# Antibody Fv variants against a HicB-like antitoxin

The target is a bacterial HicB-like antitoxin of toxin-antitoxin system domain-containing protein.

Target sequence: MKQKVLNYTAVFQKEPDGGYTVFVPMLPGCVSYGEDLEEAKKMINEAIELYIESLSEHKEEIPTEENIFYSQININPSKLNTSYA

Starting Fv, numbered sequentially along each chain: VH: QVQLVQSGAEVKKPGASVKVSCKASGYTKSYQQMNWMRQAPGQGLEWMGWIVPVGNATTYADKFQGRVTFTLDTSISTAYMELSRLRSDDTAVYYCARQNFGRRGYGLDYWGQGTLVTVSS VL: DVVMTQSPLSLPVTLGQPASISCRSSQSLLLSSGKNYLHWYLQKPGQSPQLLIYLASNRFSGVPDRFSGSGSGTDFTLKISRVEAEDVGVYYCMQSRDLRPTFGQGTKLEIK

Co-folded model of the target and the binder:
């Protein structure tokens, strides 16, 4: 049995004037905000629940992150060739 | 002190299109979900859809699907609503409104002043 | 879509008296977190709507405490403890539990 817990990646963006915007790439339009990371995490959890329940009520397929992988790719700017044109 | 300032009133003929702008100031763009509503004369509010900059997503009410397009120009903090194939029952005041998030409030906390679109032959 | 039904649609009230507006949804607005995704707006004559109450019972910033919201699930109430002249306008409930929000028909409050 490989279901019962749905997992989603949330992306947190620090706002210039404080707080964090948070969104879920697999759930287009699922966005929230918190004044700190703890609040933002709580708020996006709630937004995800709302999103999923709405999809279910409309009998739409619920996306999953199965087969999706996230990684950071490091680029050293000093190794980049720059043209002076 | 969030402000949403909409473009001016328009008069259109049936079959034309209209594009209403909504310029935001006084807040960050990252968390804004811009909603569009309309209100026909003497009638109630009708939700048309929303657009979100993060994740670049839109949703349209079924009634408007295929006739309405929302866009954003984040460089000038402006949302647009374009409604095509206008008919006389599209005569209404069109509103943009921001969806608030977080514990200061949910719901549409700031509204534009409204844009009257009149469709008449 | 979730259908929102307000009653009454017209509400004449004597200054200083209480007022009550009902809003009923065709589906529960209660999320498993315990929150009800129901919001109230006032549109004063000639103005854009303004947010009064969010998540059923929370007053938005700057809203007088004579306004209060209550209810859960499918039945919600907006109350004004003492109606003032500035309270004239049309009151709307709106659900945002669905990805596609919907409004009630509006309740026009007038001073008689």

All structures and binding outcomes here are computed predictions, and none comes from an experiment.

## CDR-H1 and CDR-L3

Problem 1. Will the target be bound less tightly after H:Gln33→His, L:Asp98→His and L:Arg100→Leu? (H: and L: mark the binder's heavy and light chains; target residues have no prefix.)

Solution. No, about equally tightly in the prediction, so the starting design remains the incumbent. H:His33 adds a hydrogen bond to the Gly29 backbone, and L:His98 bonds to Glu57 where aspartate reached Ser54 and His58. L:Leu100 gives up the Glu60 salt bridge and most contact with His58. Gains and losses may cancel.

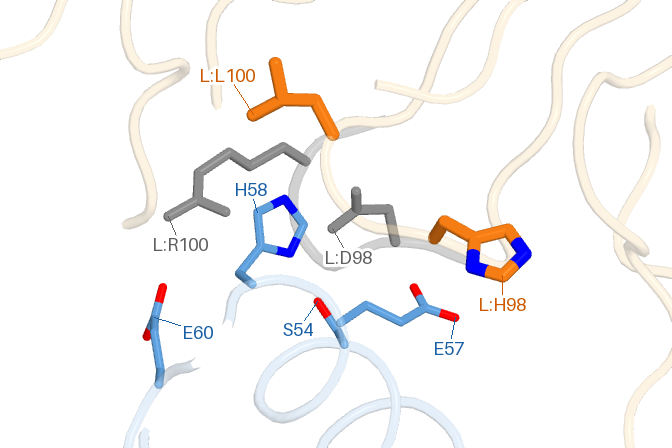
L:Asp98→His and L:Arg100→Leu, with old side chains gray, new ones orange, and target Ser54, Glu57, His58 and Glu60 blue. Dashes in these pictures mark polar contacts in a single prediction; a bond that most other predictions lack is treated as absent in the text.

## CDR-H3 and CDR-H2

Problem 2. Does H:Arg103→Asp make this Fv a weaker binder?

Solution. No, predicted binding is essentially unchanged, and arginine stays. Its salt bridge from CDR-H3 to Glu39 gives way to a negative charge near Glu35 and Glu39. Tolerance of this reversal suggests that the bridge contributes little.

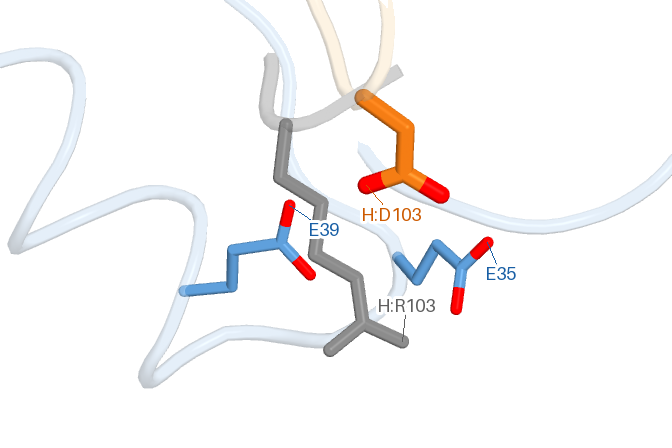
H:Arg103→Asp beside Glu35 and Glu39.

Problem 3. Can H:Gly55→Tyr be regarded as beneficial for engaging the target?

Solution. No, it is predicted to be detrimental. Glycine only grazes Phe23, whereas tyrosine rests against Pro25, and L:Gln27 gains a hydrogen bond to Glu57. These gains do not explain the setback; perhaps CDR-H2 needs glycine's backbone freedom.

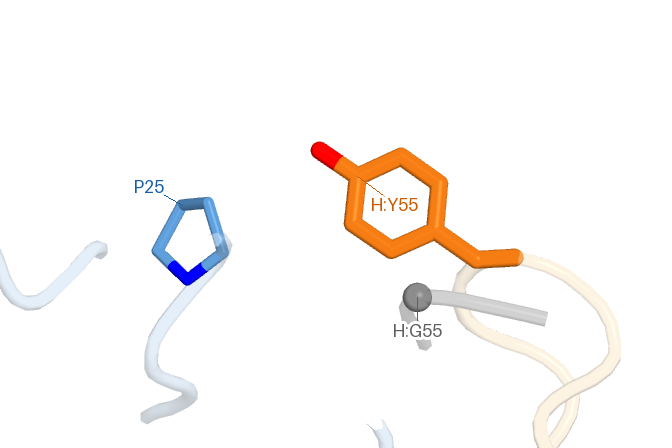
H:Gly55→Tyr beside Pro25.

## CDR-L3 and the edge of CDR-H1

Problem 4. Give a verdict on L:Arg97→Tyr: tighter, looser or the same binding?

Solution. Tighter, as modelled, and this variant becomes the incumbent. Arginine touches Leu50 and forms salt bridges with Glu53 and Glu57. Tyrosine lies against Leu50 and Glu53 and hydrogen-bonds to the latter. A ring with a polar tip may suit this helical surface better than a flexible cation, despite the surrounding acids.

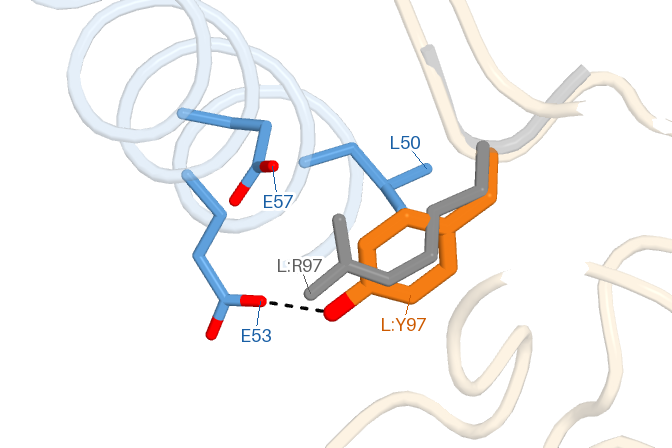
L:Arg97→Tyr with Leu50, Glu53 and Glu57.

Problem 5. Is H:Tyr27→Leu harmful or helpful to the complex?

Solution. Helpful, by prediction, and it is carried forward. Neither residue makes lasting contact with the target. Nearby, however, H:Thr28 gains a hydrogen bond to Asp17, while H:Lys29 meets Glu15 and bonds to the Gly18 backbone. The benefit may therefore come from how CDR-H1 settles.

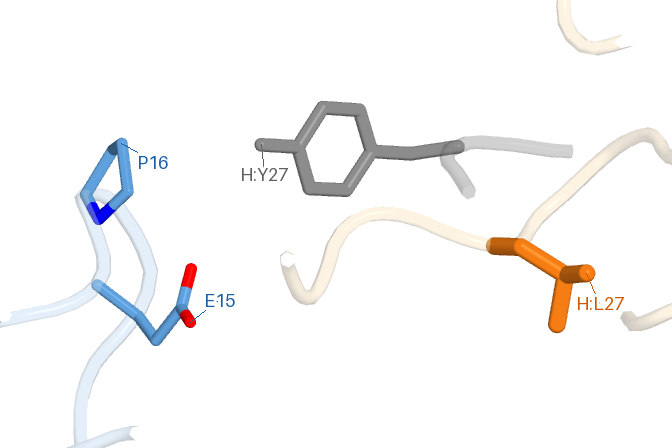
H:Tyr27→Leu with Glu15 and Pro16.

## Loops facing the helices and strands

Problem 6. If H:Arg103→Pro were the only difference from the incumbent, would binding remain the same?

Solution. No, it would be expected to decrease. Arginine leans on Glu35 and pairs with Glu39, while proline merely brushes Met43. Since aspartate is tolerated in step 2, proline's backbone constraint is a likelier cause than the missing charge.

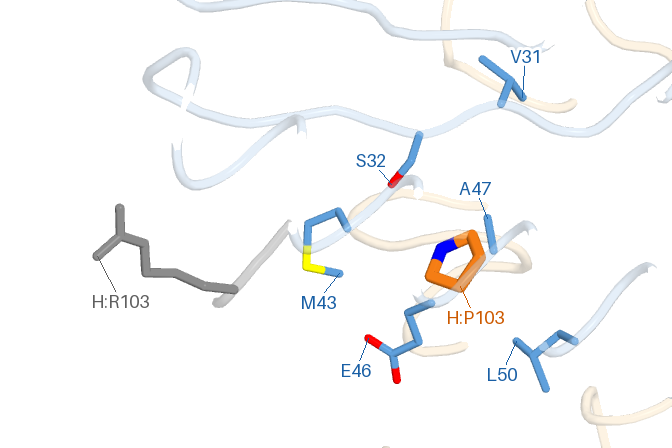
H:Arg103→Pro, the old binder overlaid on the new pose, with Val31, Ser32, Met43 and Glu46.

Problem 7. Will the target be bound less tightly after L:Tyr97→His?

Solution. Yes, less tightly in the prediction. Histidine preserves the contacts with Leu50 and Glu53, hydrogen bond included, so local contacts do not explain the decline. Elsewhere, H:Thr28 loses its bond to Asp17.

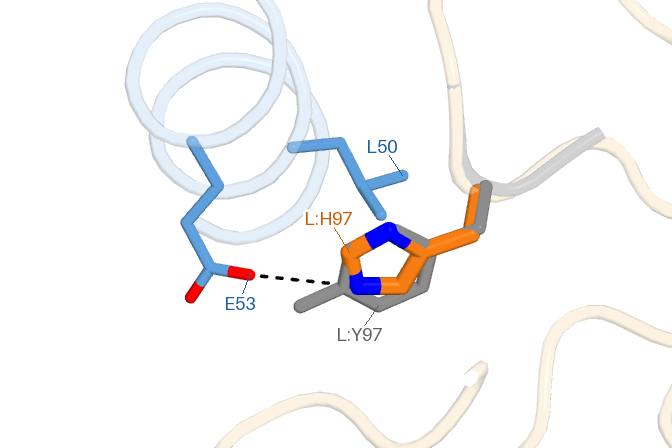
L:Tyr97→His beside Leu50 and Glu53.

Problem 8. Do H:Arg103→His, L:Leu31→Phe and L:Tyr97→Asp make this Fv a weaker binder?

Solution. Yes, it is predicted to be weaker. H:His103 exchanges Glu35 and Glu39 for Ser32, Met43, Glu46 and Ala47. In CDR-L1, L:Phe31 keeps Glu49 and Leu50 but trades Glu46 for Glu53. L:Asp97 loses tyrosine's contacts and puts a negative charge near Glu57. That repulsion is a plausible cost, but the step isolates no single substitution.

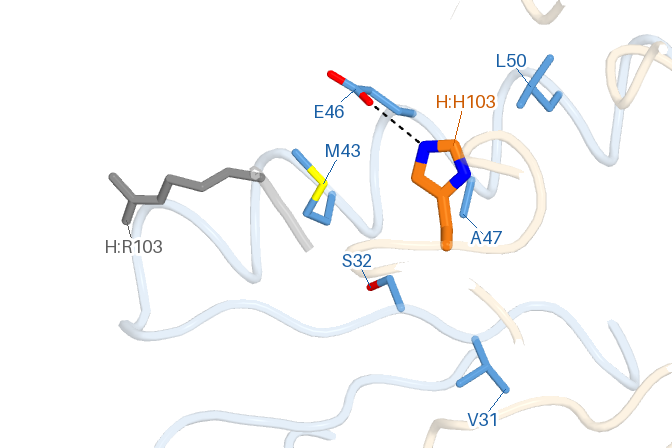
H:Arg103→His, the old binder overlaid on the new pose, with Ser32, Met43, Glu46 and Ala47.

Problem 9. Can H:Val54→Phe, H:Arg103→Tyr and L:Leu31→Tyr together be regarded as beneficial?

Solution. No, they are computed to be strongly detrimental. H:Phe54 meets Phe23 and Val31 just as valine does, and L:Tyr31 adds a hydrogen bond to Glu49. H:Tyr103 leaves the glutamates for Gly29 through Ser32, Ala47 and Tyr51. Meanwhile, the CDR-H1 contacts gained in step 5 disappear. The combined bulk may shift the binder, so new contacts need not mean a better fit.

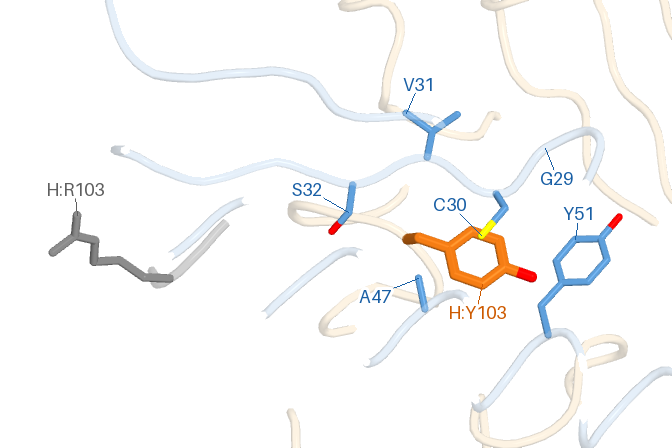
H:Arg103→Tyr, the old binder overlaid on the new pose, with Gly29 through Ser32, Ala47 and Tyr51.

Problem 10. What is the verdict on L:Tyr97→Arg: tighter, looser or the same?

Solution. Much looser, as modelled. Arginine forms a salt bridge with Glu53 but lacks the ring's close fit against Leu50 and Glu53. CDR-H1 also loses contacts with Glu15, Asp17 and Thr21. As in step 4, charge pairing seems a poor replacement for tyrosine.

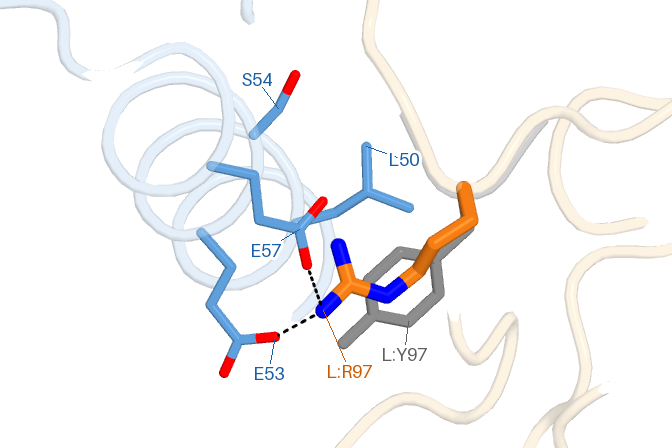
L:Tyr97→Arg with Leu50, Glu53, Ser54 and Glu57.

## The heavy chain along the strands

Problem 11. Are H:Ser30→Pro, H:Gln33→Arg and H:Phe101→Leu harmful or helpful to the complex?

Solution. Helpful in the prediction, and all three join the incumbent. H:Pro30 replaces serine's hydrogen bonds to Glu15 and Thr21 with packing. H:Arg33 skims Gly29, where glutamine skims Val31. H:Leu101 keeps Val31 but releases Ser32, which now bonds to the H:Gly102 backbone. H:Tyr106 gains contact with Leu50, although the contacts added in step 5 are lost. The credit belongs to the group.

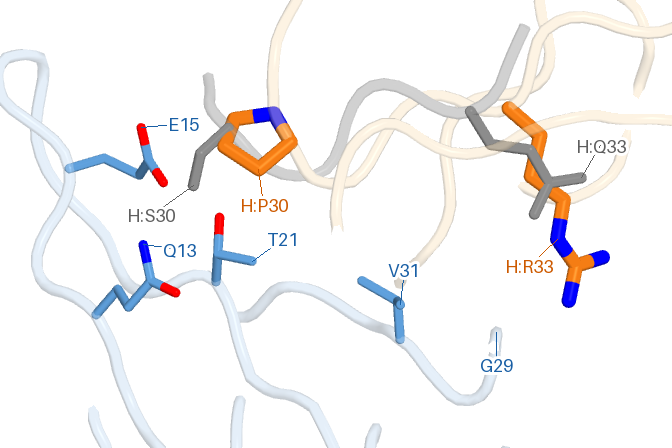
H:Ser30→Pro and H:Gln33→Arg with Glu15, Thr21, Gly29 and Val31.

## CDR-L3 on the helical surface

Problem 12. If L:Asp98→Leu were the only change, would binding remain the same?

Solution. Yes, it is expected to stay about the same, and aspartate is retained. Hydrogen bonds to Ser54 and His58 give way to packing against Ser54 and Glu57. L:Asp1 picks up a bond to His58, while L:Tyr97 loses its bond to Glu53. Either arrangement appears workable.

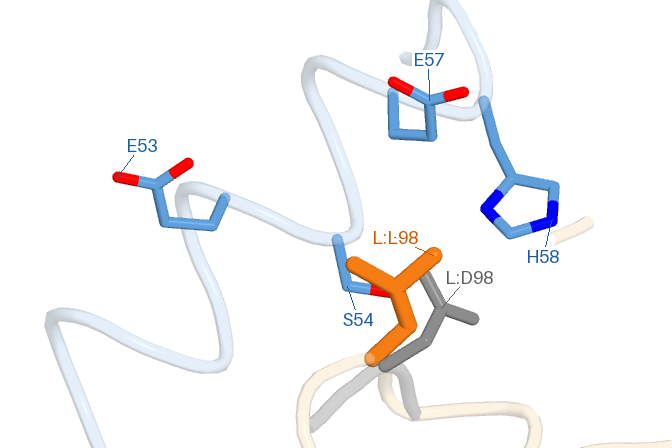
L:Asp98→Leu with Glu53, Ser54, Glu57 and His58.

Problem 13. Will the target be held less tightly after L:Tyr97→Asn?

Solution. Yes, the predicted hold is looser. Asparagine hardly reaches Leu50 and Ser54 and loses Glu53, while neighboring L:Asp98 lets go of His58. A small polar side chain apparently cannot cover the surface that the ring does.

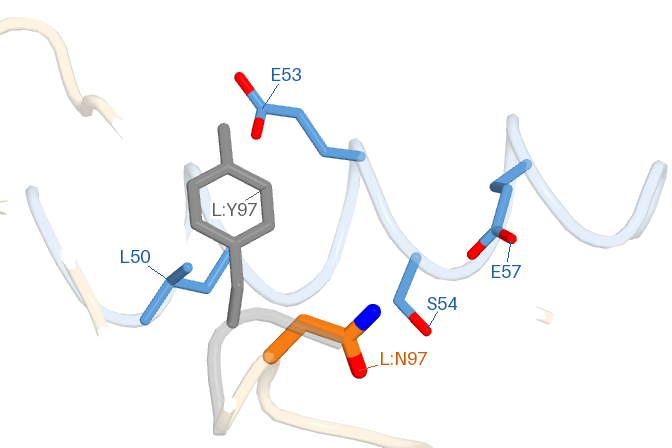
L:Tyr97→Asn with Leu50, Glu53, Ser54 and Glu57.

## Basic residues of the heavy chain

Problem 14. Does H:Lys29→His make this Fv a weaker binder?

Solution. Yes, weaker by computation. Lysine forms a salt bridge with Asp17 in a target loop, whereas histidine finds no stable partner. Neighboring contacts rearrange, with H:Pro30 losing Glu15 and H:Tyr31 trading Tyr33 for Gln13. Lysine's reach and charge probably both matter.

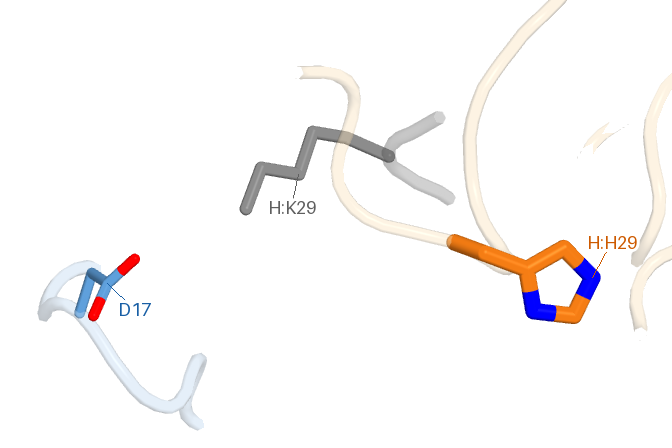
H:Lys29→His beside Asp17.

Problem 15. Can H:Arg103→Pro be regarded as beneficial in the present incumbent?

Solution. No, it is predicted to be inconsequential and is not kept. Proline loses the Glu39 salt bridge, and H:Gly102 its bond to Ser32, but the proline ring now sits against Glu39 and Met43. The contrast with step 6 suggests that the substitutions of step 11 alter what this loop accepts.

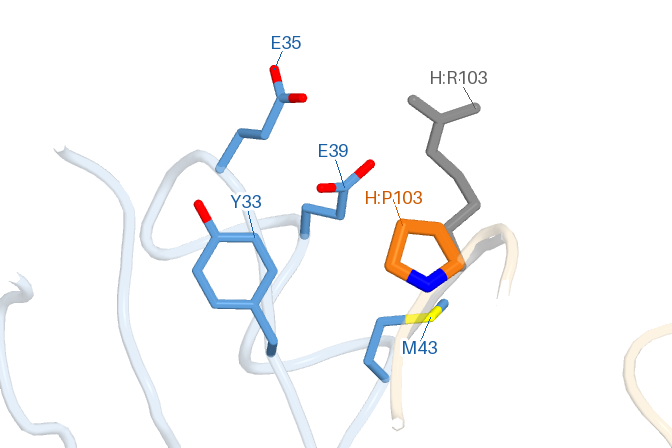
H:Arg103→Pro with Tyr33, Glu35, Glu39 and Met43.

Problem 16. Give a verdict on H:Arg33→Ser: tighter, looser or the same binding?

Solution. Far looser, in the prediction. Arginine only grazes Gly29 and serine makes no lasting contact, so direct contacts cannot explain so large an effect. Elsewhere, H:Arg103 loses packing with Glu39, H:Tyr106 leaves Leu50, and L:Ser33 loses its hydrogen bond to Glu46. H:Arg33 may brace neighboring loops or complement the target's overall acidity.

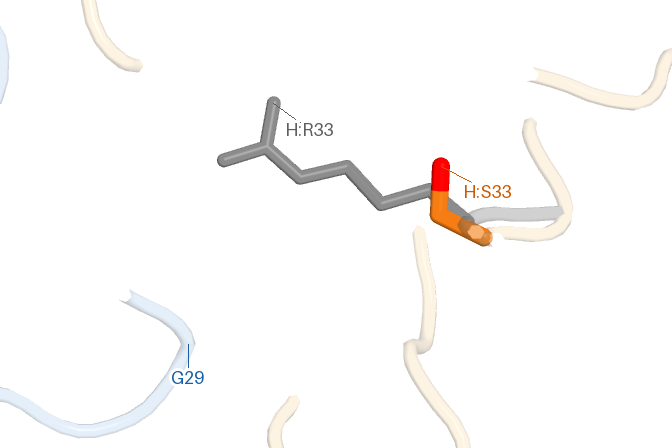
H:Arg33→Ser beside Gly29.

Problem 17. Is H:Arg103→Lys harmful or helpful to the complex?

Solution. Neither; it is modelled as roughly neutral, and arginine stays. Lysine, also long and positive, reproduces both the packing and the salt bridge with Glu39.

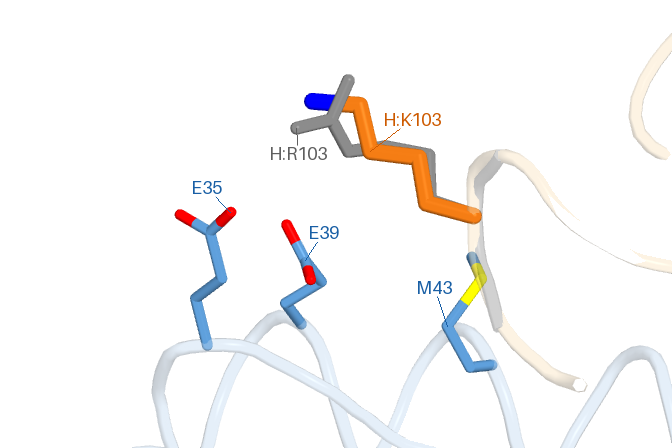
H:Arg103→Lys with Glu35, Glu39 and Met43.

## The Leu50 and Glu53 patch

Problem 18. If L:Tyr97→His were the only difference from the present incumbent, would binding remain the same?

Solution. Yes, predicted binding is about the same, so tyrosine stays. Histidine again preserves the contacts with Leu50 and Glu53. This time L:Gln27 gains contact with Glu57 and L:Leu31 with Glu49, which may offset the cost seen in step 7.

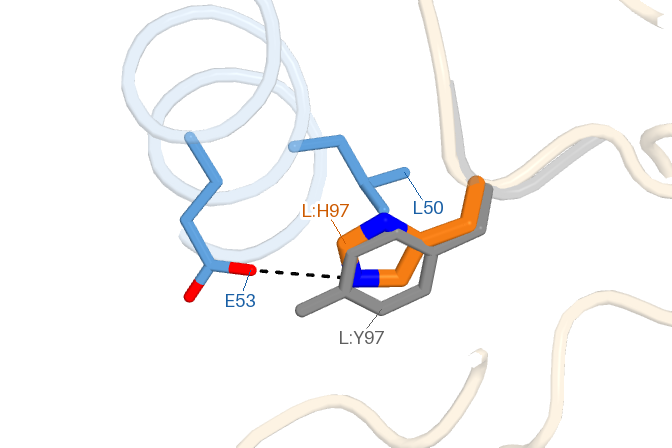
L:Tyr97→His with Leu50 and Glu53.

## What the target wants from a binder

The best design is that of step 11, predicted to bind far better than the start. It carries L:Arg97→Tyr, H:Tyr27→Leu, H:Ser30→Pro, H:Gln33→Arg and H:Phe101→Leu.

Its sequence: VH: QVQLVQSGAEVKKPGASVKVSCKASGLTKPYQRMNWMRQAPGQGLEWMGWIVPVGNATTYADKFQGRVTFTLDTSISTAYMELSRLRSDDTAVYYCARQNLGRRGYGLDYWGQGTLVTVSS VL: DVVMTQSPLSLPVTLGQPASISCRSSQSLLLSSGKNYLHWYLQKPGQSPQLLIYLASNRFSGVPDRFSGSGSGTDFTLKISRVEAEDVGVYYCMQSYDLRPTFGQGTKLEIK

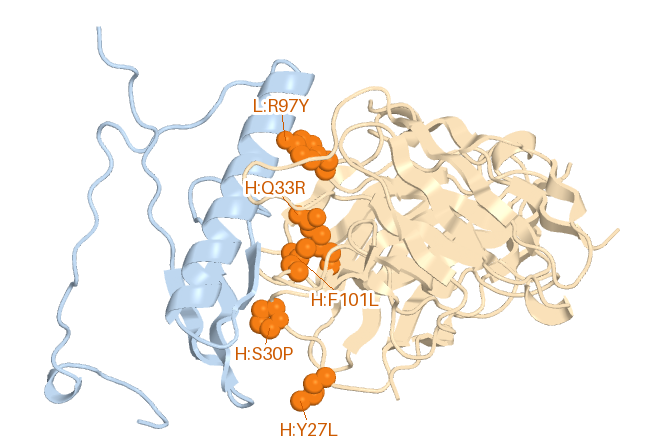
The whole final complex, with the target pale blue, the binder pale orange and side chains that differ from the start as orange spheres.

On the helical surface, the predictions favor a hydrogen-bonding ring at L:97, lying against Leu50 and Glu53. Tyrosine is the most dependable, histidine matches it in only one background, and arginine and asparagine fall short. Around it, L:Lys35 and L:Tyr37 engage Glu46 and L:Leu99 covers Tyr51, though these positions are untested.

Along the strands and nearby loops, the predictions favor lysine at H:29 facing Asp17, arginine over serine at H:33, and leucine over tyrosine at H:27, the last two apparently acting indirectly. H:Pro30 and H:Leu101 are supported only as part of a group. H:Val52, H:Val54 and H:Leu101 give Val31 a nonpolar cover.

There is more freedom at L:98, which accepts leucine, and at H:103, which accepts lysine, aspartate and sometimes proline. The predictions argue against tyrosine in place of H:Gly55, against adding aromatic bulk at H:54, H:103 and L:31 together, and against assuming that every target glutamate calls for a positive partner.